# Side-chain swaps in an antibody Fv against a tetratricopeptide repeat protein

The target was a tetratricopeptide repeat protein from Cyanophyceae, possibly a single domain of it.

Target sequence: MQYLLIHTRRIDVYSHRGNSYNNLGEYQKAIADYNEAIRLDSQHANAYYGRGNSYGKIGDKQTAIQNFQQVADLYQQQGNTGYWYQKALDRIRELQ

Starting heavy and light chains, each numbered sequentially: VH: QVQLQESGPGLVKPSQTLSLTCTVSAYSITSGNDWNWIRQHPGKGLEWIGYILSVGITSYNPSLKSRVTISRDTSKNQFSLKLSSVTAADTAVYYCARGKSQKGFDSWGQGTTLTVSS VL: DIQMTQSPSSLSASVGDRVTITCRASQNINSWLAWYQQKPGKVPKPLIYSASNLQSGVPSRFSGSGSGTDFTLTISSLQPEDVATYFCHQMNSTHNTFGAGTKLELK

Backbone model:
């Protein structure tokens, strides 16, 4: 069995469960799952976006901005200044 | 070019849950963008209900959020609206629409009328 | 939480008139505002995005201006086919708000 395939599925499970907790308003549980996805893959832009959203919902604007900045940085490194890059910048601007 | 089509029951009794589905073709709902529900009461303006993002995160109109659930079925390329505890005030035309960051809602379904009546 | 105050709620004008419709946001929304045209029995049609950018296929007599809290849609010379209801739309990353609409009729 390929280690990389199993590892990728674990990252997706945490990120997707984080989204579900976020959508239920369980923001601390969402953050915990996003933390685990990011620990397994520090380049996981979707998990940073979700974590930024959850921190914003609980009123931690500074941490939310840091997470959205990480999303923007990751997409900029890829040369991709499309939808998600712009959305991250918009989230930062709206929190300031 | 992306196409959106609403489907649902047309008529719902008070206190029941409204359930609508938007089927999207020619574009994957996981490829980006916001996937929105909007309604328009008879002879009145537009009211945003909420969205689900391509990654599955939702956001709802605060005036409706206690009654709204937006979900998706990525295998069918569909996203859905559930609105609980409906009353006559929920009678409206319901639209689904694709939102692009900073560019508004560029593609709309044709709308489906929902009537809440005994 | 952002409220959009659209005015006037209705207006009548003659063919060839310059028409202006305004929207005011309850807080700064930068240039994140769109305009839509809705004819009776039809779905809303996008006209302008990012306050001033014309959507493809929209006649050049339509223009948008403003930033911050005050925005204007202008029709430089009204045509009969411009009879419609016009809506502004604020698009914050997590929330969307429409103005109440302006019904435009011919005199």
């Amino acid at each position: 069995m390929q280690y990389l395939l199993i590892h990728t599925r674990r990252i997706d499970v945490y990120s997707h469960r984080g989204n579900s907790y976020n959508n239920l308003g369980e923001y601390q549980k969402a953050i915990a799952d996003y933390n685990e996805a990011i620990r397994l893959d520090s380049q996981h832009a979707n998990a940073y976006y979700g974590r930024g959203n959850s921190y914003g919902k609980i009123g931690d604007k500074q941490t939310a901005i840091q997470n959205f900045q990480q999303v923007a940085d990751l997409y900029q490194q890829q040369g991709n200044t499309g939808y998600w890059y712009q959305k991250a910048l918009d989230r930062i601007r709206e929190l300031q | 070019q992306v196409q959106l089509q609403e489907s649902g029951p047309g008529l719902v009794k008070p206190s029941q849950t409204l359930s609508l589905t938007c089927t999207v073709s020619a574009y994957s709902i996981t490829s980006g963008n916001d996937w929105n529900w909007i309604r328009q009461h008879p002879g009145k303006g537009l009211e945003w209900i909420g969205y689900i993002l391509s990654v599955g995160i939702t956001s709802y109109n605060p005036s409706l959020k206690s009654r709204v659930t937006i979900s998706r079925d990525t295998s069918k390329n569909q996203f859905s609206l559930k609105l609980s505890s409906v009353t006559a005030a929920d009678t409206a035309v319901y639209y689904c629409a694709r939102g692009k960051s900073q560019k508004g809602f560029d593609s709309w379904g044709q709308g489906t009328t929902l009537t809440v009546s005994s | 939480d952002i409220q959009m105050t659209q005015s006037p709620s209705s207006l009548s004008a003659s063919v060839g008139d310059r028409v202006t419709i305004t929207c005011r946001a309850s807080q700064n929304i930068n240039s994140w505002l769109a305009w839509y045209q809705q004819k009776p029995g039809k779905v809303p049609k996008p006209l302008i995005y990012s306050a001033s950018n014309l959507q493809s296929g929209v006649p050049s007599r339509f223009s948008g201006s403003g930033s911050g809290t005050d925005f204007t849609l202008t029709i430089s010379s009204l045509q009969p086919e411009d009879v419609a209801t016009y809506f502004c739309h604020q698009m914050n990353s997590t929330h969307n708000t429409f103005g109440a609409g302006t019904k435009l009729e011919l005199k």

Every structure and change in binding described here was predicted, and none was measured.

## Heavy CDR-H2 and light CDR-L3

Round 1 swapped S to N at heavy position 59. According to the prediction, the variant bound far worse than the running best, then the starting design. Heavy S59, in CDR-H2, had made no lasting target contact, and the variant could not be placed reliably, so contacts did not explain the drop.

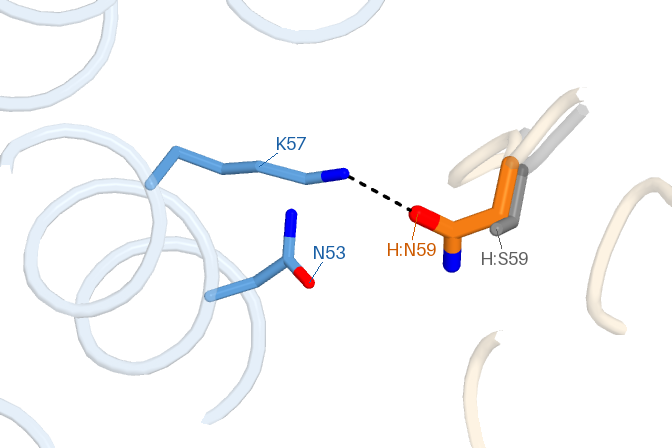
S to N at heavy position 59 near target N53 and K57, with the old side chain gray, the new one orange and target residues blue. These views use one predicted model apiece and draw its polar contacts as dashes; the description keeps to bonds found in a majority of the models.

Round 2 swapped S to N at light position 93. The binder bearing it was predicted to underperform the running best by a wide margin. In CDR-L3, light S93 had hydrogen-bonded through its backbone to target K87 and E94 and through its hydroxyl to E94, while resting against R91. The variant's placement was uncertain, but a larger amide may have fitted this close network poorly.

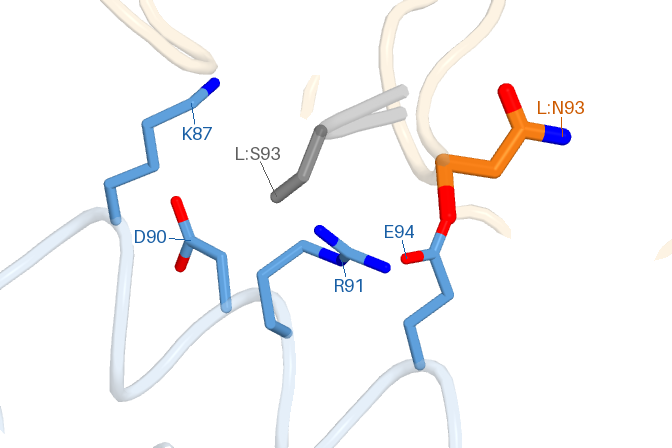
S to N at light position 93, with target K87, D90, R91 and E94.

## The heavy-chain loops

Round 3 swapped I to M at heavy position 57 and Q to H at heavy position 102. Their predicted effect was to reduce binding relative to the running best. Heavy I57 had lain against target N19 and Y49, and heavy Q102, in CDR-H3, had touched and hydrogen-bonded to target D90. Methionine is more flexible than isoleucine and histidine shorter than glutamine, but no dependable structure emerged and neither swap could be singled out.

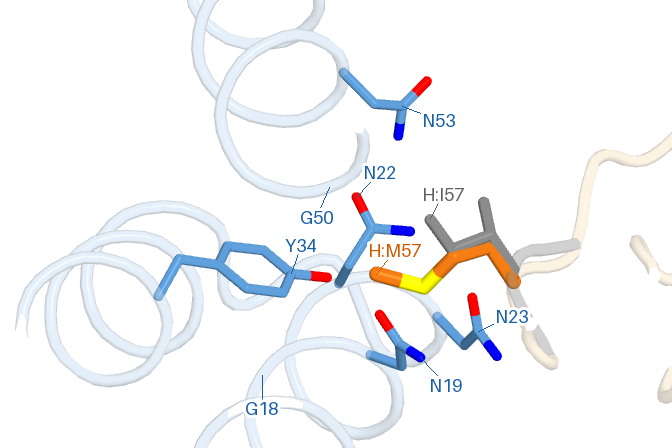
I to M at heavy position 57, overlaid on the earlier pose, with target residues including N19, N22 and N23.

Round 4 swapped G to S at heavy position 32 and L to W at heavy position 53. The prediction had this variant binding far worse than the running best. Heavy G32, in CDR-H1, had only grazed target Y83 and W84, whereas heavy L53 had nestled against target Y49, W84 and K87. Added bulk at either site might have crowded the aromatic rings, though the variant's position was unresolved.

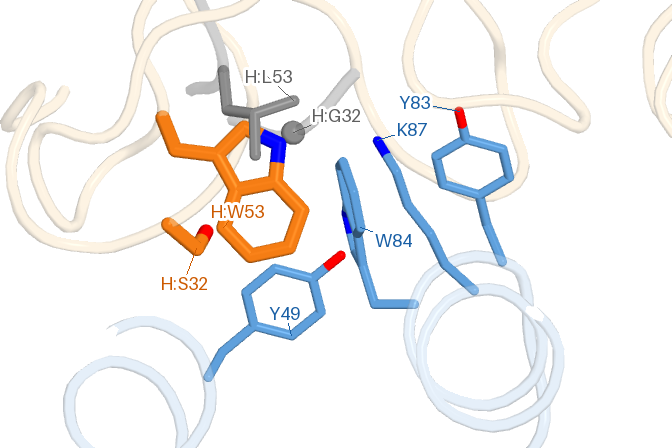
L to W at heavy position 53 and G to S at heavy position 32, with target Y49, Y83, W84 and K87.

## Light CDR-L3 beside target E94

Round 5 swapped N to G at light position 92. The binder bearing it fell far short of the running best in predicted binding. Light N92 had leaned on target E94. Glycine removes the side chain and frees the backbone, which may have loosened the loop, but the model gave no trustworthy complex to check.

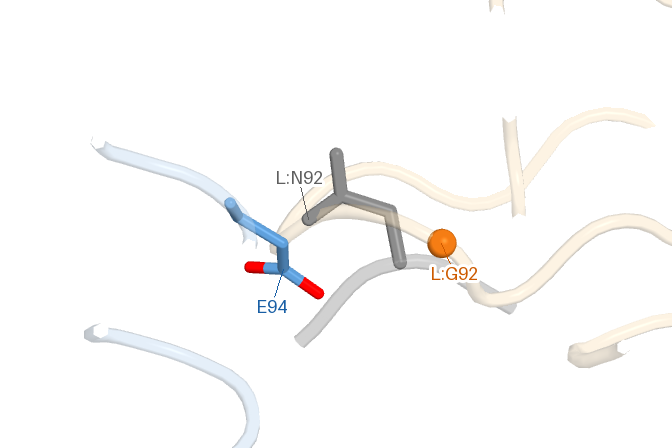
N to G at light position 92, overlaid on the earlier pose, with target E94.

Round 6 swapped N to R at light position 92. The computed effect, relative to the running best, was a large reduction in binding. Arginine could in principle pair with target E94, yet no convincing binding arrangement appeared. Together with round 5, this suggested that asparagine's size and shape mattered more than an opposite charge.

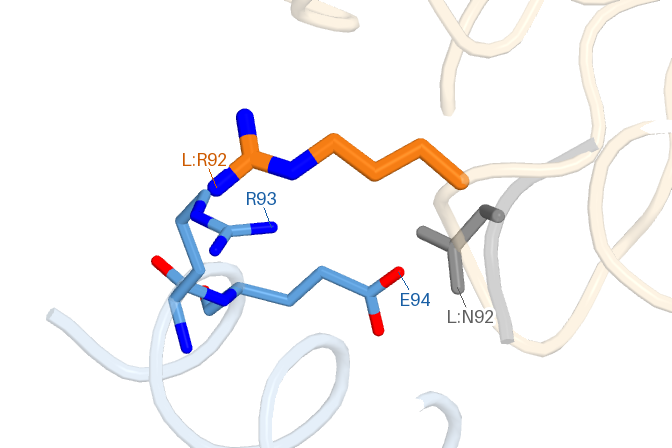
N to R at light position 92, overlaid on the earlier pose, with target R93 and E94.

## Around target Y83, W84 and K87

Round 7 swapped L to Y at heavy position 53 and V to L at heavy position 55. According to the prediction, the variant bound far worse than the running best. Heavy V55 had sat against target N46 and W84, its backbone hydrogen-bonded to target N19. The new contacts could not be established. As in round 4, a ring at heavy 53 may have been too bulky, but it was never tested alone.

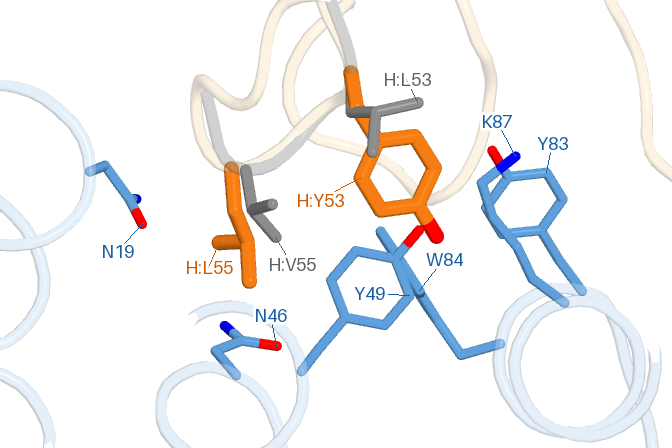
L to Y at heavy position 53 and V to L at heavy position 55, overlaid on the earlier pose, with target residues including N19, Y49 and W84.

Round 8 swapped D to N at heavy position 34. The binder bearing it was predicted to underperform the running best badly. Heavy D34, in CDR-H1, had formed a hydrogen bond with target Y83 and a salt bridge with target K87. Asparagine is nearly the same size but neutral, so the lost charge was the likely cause, although the variant could not be positioned with confidence.

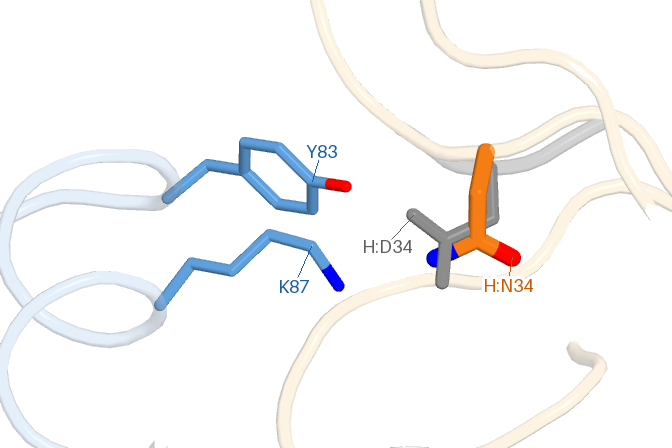
D to N at heavy position 34, overlaid on the earlier pose, with target Y83 and K87.

Round 9 swapped S to T at light position 93. Its predicted effect was to cut binding sharply relative to the running best. Threonine keeps the hydroxyl that had bonded to target E94 but adds a methyl group beside the backbone. No reliable complex emerged, and even this small addition seemed to be too much for the site.

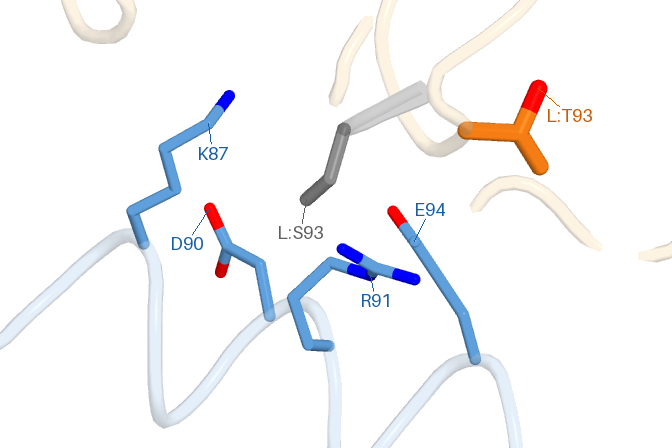
S to T at light position 93, overlaid on the earlier pose, with target K87, D90, R91 and E94.

Round 10 swapped S to P at heavy position 54. According to the prediction, the variant bound better than the running best, and it took over that role. Heavy S54 had merely brushed target W84, while proline settled against both Y83 and W84. Its nonpolar ring plausibly suited those aromatic faces and may have stiffened CDR-H2. Heavy S101 lost its contact with target Y83.

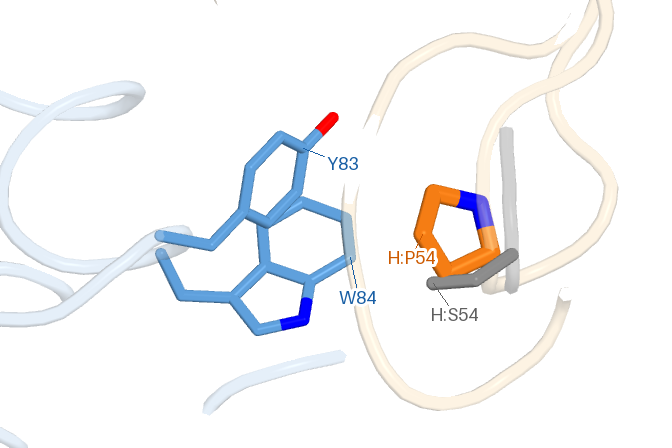
S to P at heavy position 54, with target Y83 and W84.

Round 11 swapped D to W at heavy position 34 and T to N at light position 94. The binder bearing both was predicted to trail the running best by a long way, and its placement was unclear. Tryptophan could not supply the salt bridge to target K87, consistent with round 8. Light T94 had rested on target R91, however, so its replacement may also have contributed.

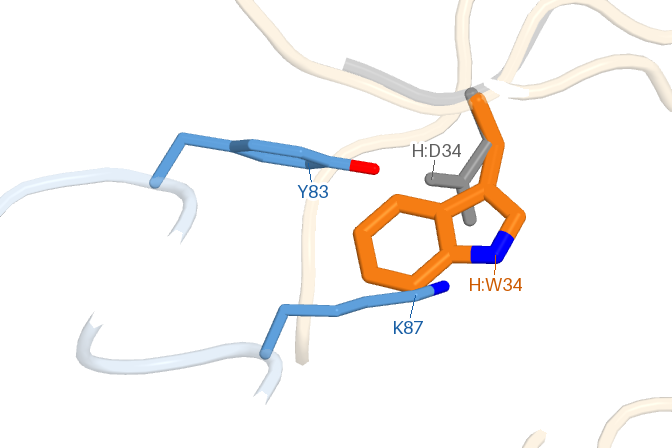
D to W at heavy position 34, overlaid on the earlier pose, with target Y83 and K87.

## CDR-H2, CDR-H3 and CDR-L3 along the target's helices

Round 12 swapped V to I at heavy position 55 and T to Q at light position 94. Their predicted effect was to improve on the binding of the running best, and both were carried forward. Heavy I55 kept valine's contacts with target N19, N46 and W84. Light Q94 stayed against target R91 and added a hydrogen bond to it, perhaps through its longer reach. Heavy Q102 also picked up a hydrogen bond to target D90. The credit could not be divided between the swaps.

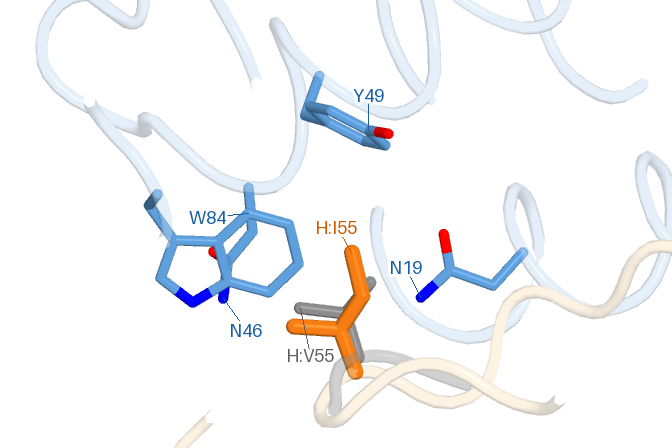
V to I at heavy position 55, with target N19, N46, Y49 and W84.

Round 13 swapped N to A at light position 92. The prediction had the variant binding worse than the running best. Alanine only skimmed target R91 and E94. Next door, light S93 came to rest against target E94 but lost its hydrogen bonds to K87 and E94. Light N92 therefore seemed to help hold its neighbour in place, which would also fit the glycine and arginine results.

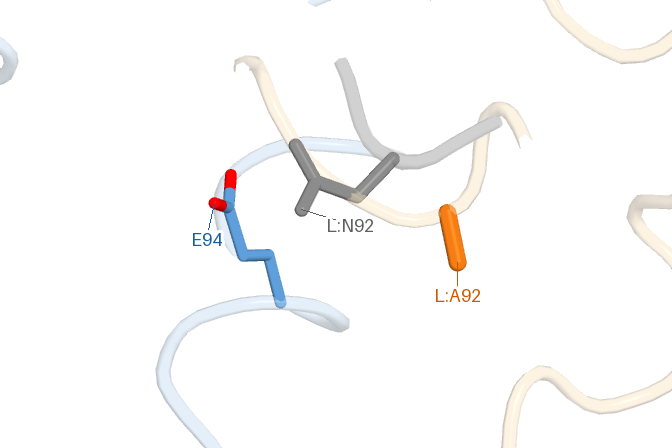
N to A at light position 92, with target E94.

Round 14 swapped Y to W at heavy position 51 and Q to S at heavy position 102. The binder bearing them underperformed the running best in the prediction. Heavy W51 lost tyrosine's faint contact with target K87, and heavy S102 appeared too short to keep the hydrogen bond to target D90. The backbone of heavy N33 gained a bond to target Y83, but heavy L53 left target W84 and light S93 lost its backbone bonds. Either swap could have been responsible.

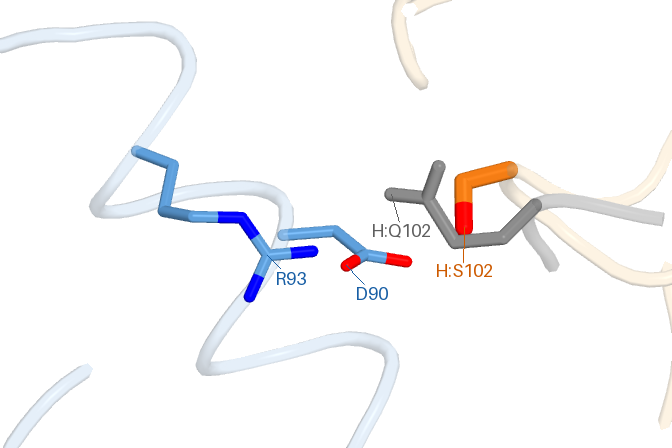
Q to S at heavy position 102, with target D90 and R93.

Round 15 swapped S to Q at light position 93. Its computed effect was to weaken binding relative to the running best. Serine's hydrogen bonds and close fit against target K87 and R91 gave way to a glancing contact with E94, and heavy L53 slipped off target W84. Like asparagine and threonine, glutamine was probably too large here.

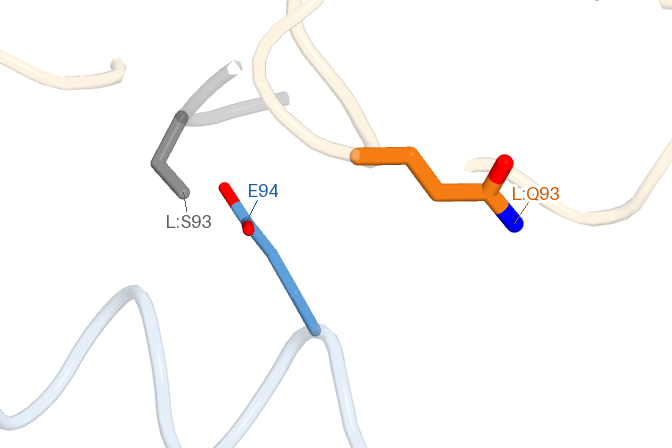
S to Q at light position 93, with the old binder overlaid on the new pose beside target E94.

Round 16 swapped G to S at heavy position 99. According to the prediction, the variant bound better than the running best and replaced it. Neither residue held a steady target contact, so the effect was presumably indirect, perhaps through the shape of CDR-H3. Heavy S101 gained contact with target K87, heavy Q102 moved its hydrogen bond from target D90 to E94, and light S93 gained one to target R91. Light S93 lost its backbone bond to target K87, and heavy L53 its contact with target W84.

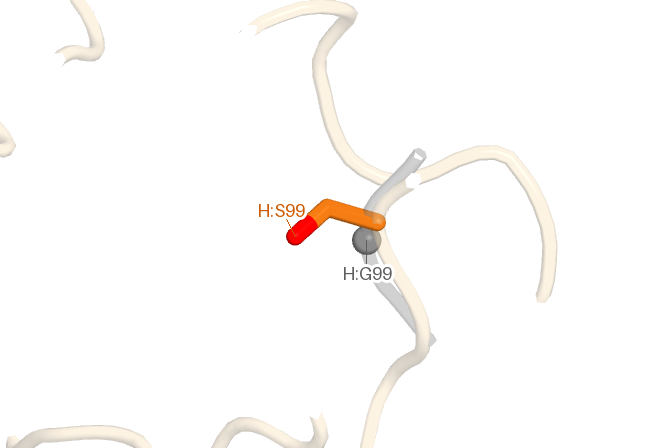
G to S at heavy position 99, with no target residue close enough to draw.

Round 17 swapped I to N at heavy position 55. The binder bearing it was predicted to perform much like the running best, and isoleucine stayed. Asparagine kept the backbone bond to target N19 and the contact with W84, but not that with N46. Elsewhere, heavy L53, heavy S59 and light Q94 gained contacts while heavy S101 and light S93 lost some. A backbone bond needs no particular side chain, which may partly explain the tolerance.

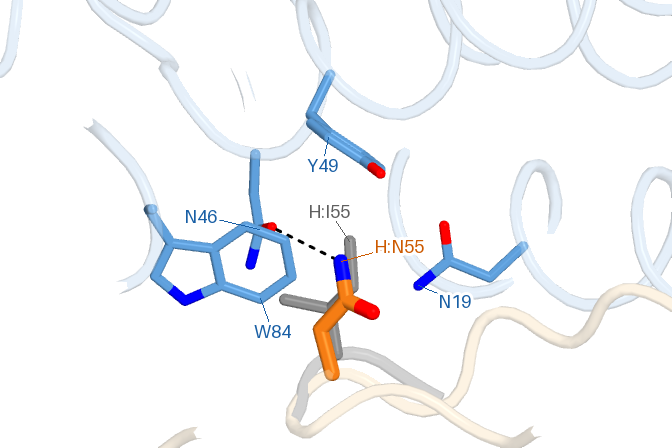
I to N at heavy position 55, with target N19, N46, Y49 and W84.

Round 18 swapped I to A at heavy position 55 and S to F at light position 93. Their predicted effect was to reduce binding greatly relative to the running best, and the complex could not be modelled reliably. Alanine offered less surface to target N46 and W84, while phenylalanine put a large ring where a hydroxyl had bonded to target R91 and E94. Earlier rounds cast suspicion on light 93, but the pair did not isolate it.

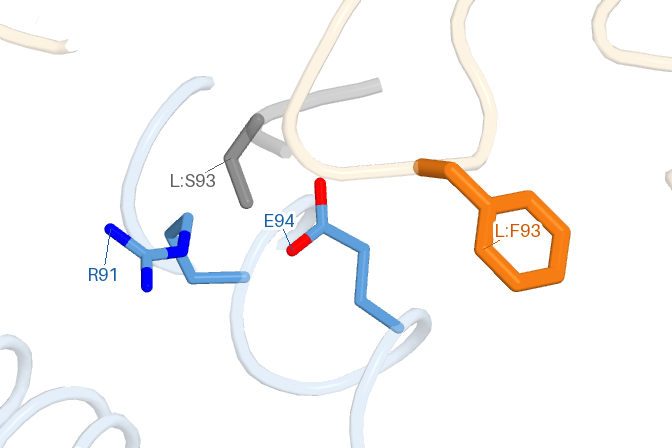
S to F at light position 93, overlaid on the earlier pose, with target R91 and E94.

## The resulting interface

The best design overall came from round 16 and carried heavy P54, I55 and S99 with light Q94. It was predicted to bind far better than the start, with a confidently modelled interface.

Its sequences: VH: QVQLQESGPGLVKPSQTLSLTCTVSAYSITSGNDWNWIRQHPGKGLEWIGYILPIGITSYNPSLKSRVTISRDTSKNQFSLKLSSVTAADTAVYYCARSKSQKGFDSWGQGTTLTVSS VL: DIQMTQSPSSLSASVGDRVTITCRASQNINSWLAWYQQKPGKVPKPLIYSASNLQSGVPSRFSGSGSGTDFTLTISSLQPEDVATYFCHQMNSQHNTFGAGTKLELK

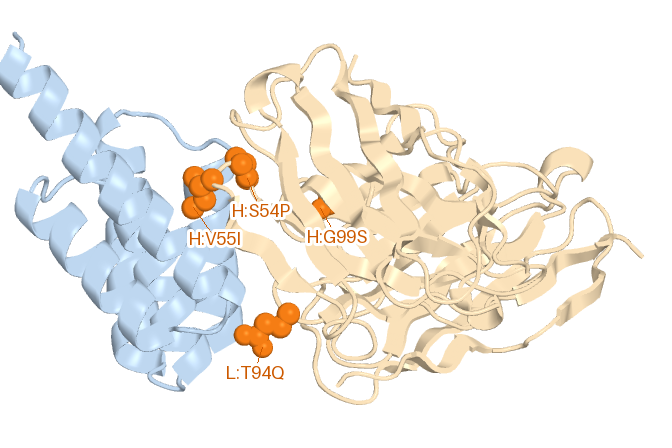
The whole final complex, with the target pale blue, the binder pale orange and side chains that differ from the start as orange spheres.

Around target Y49, Y83, W84 and K87, the predictions favored a negative charge at heavy 34, leucine at heavy 53 and proline at heavy 54. Heavy 55 accepted isoleucine or asparagine. The backbone of heavy 55, 56 and 58 hydrogen-bonded to target N19 and N23, supported by the side chains of heavy I57 and T58.

Around target D90, R91, R93 and E94, they favored a small serine at light 93 with asparagine beside it at light 92. Heavy S101 and Q102 supplied further hydrogen bonds and light W32 a broad contact, though S101 and W32 were never varied. Serine was preferred to glycine at heavy 99 despite making no steady contact. Light Q94 arrived in a paired swap and held no steady contact in the final model, so its own value remained uncertain.

The predictions argued against removing the charge at heavy 34, enlarging light 93, replacing light N92 and putting asparagine at heavy 59. Aromatic rings at heavy 53 and replacements for heavy Q102 also looked unfavorable, on the weaker evidence of paired swaps.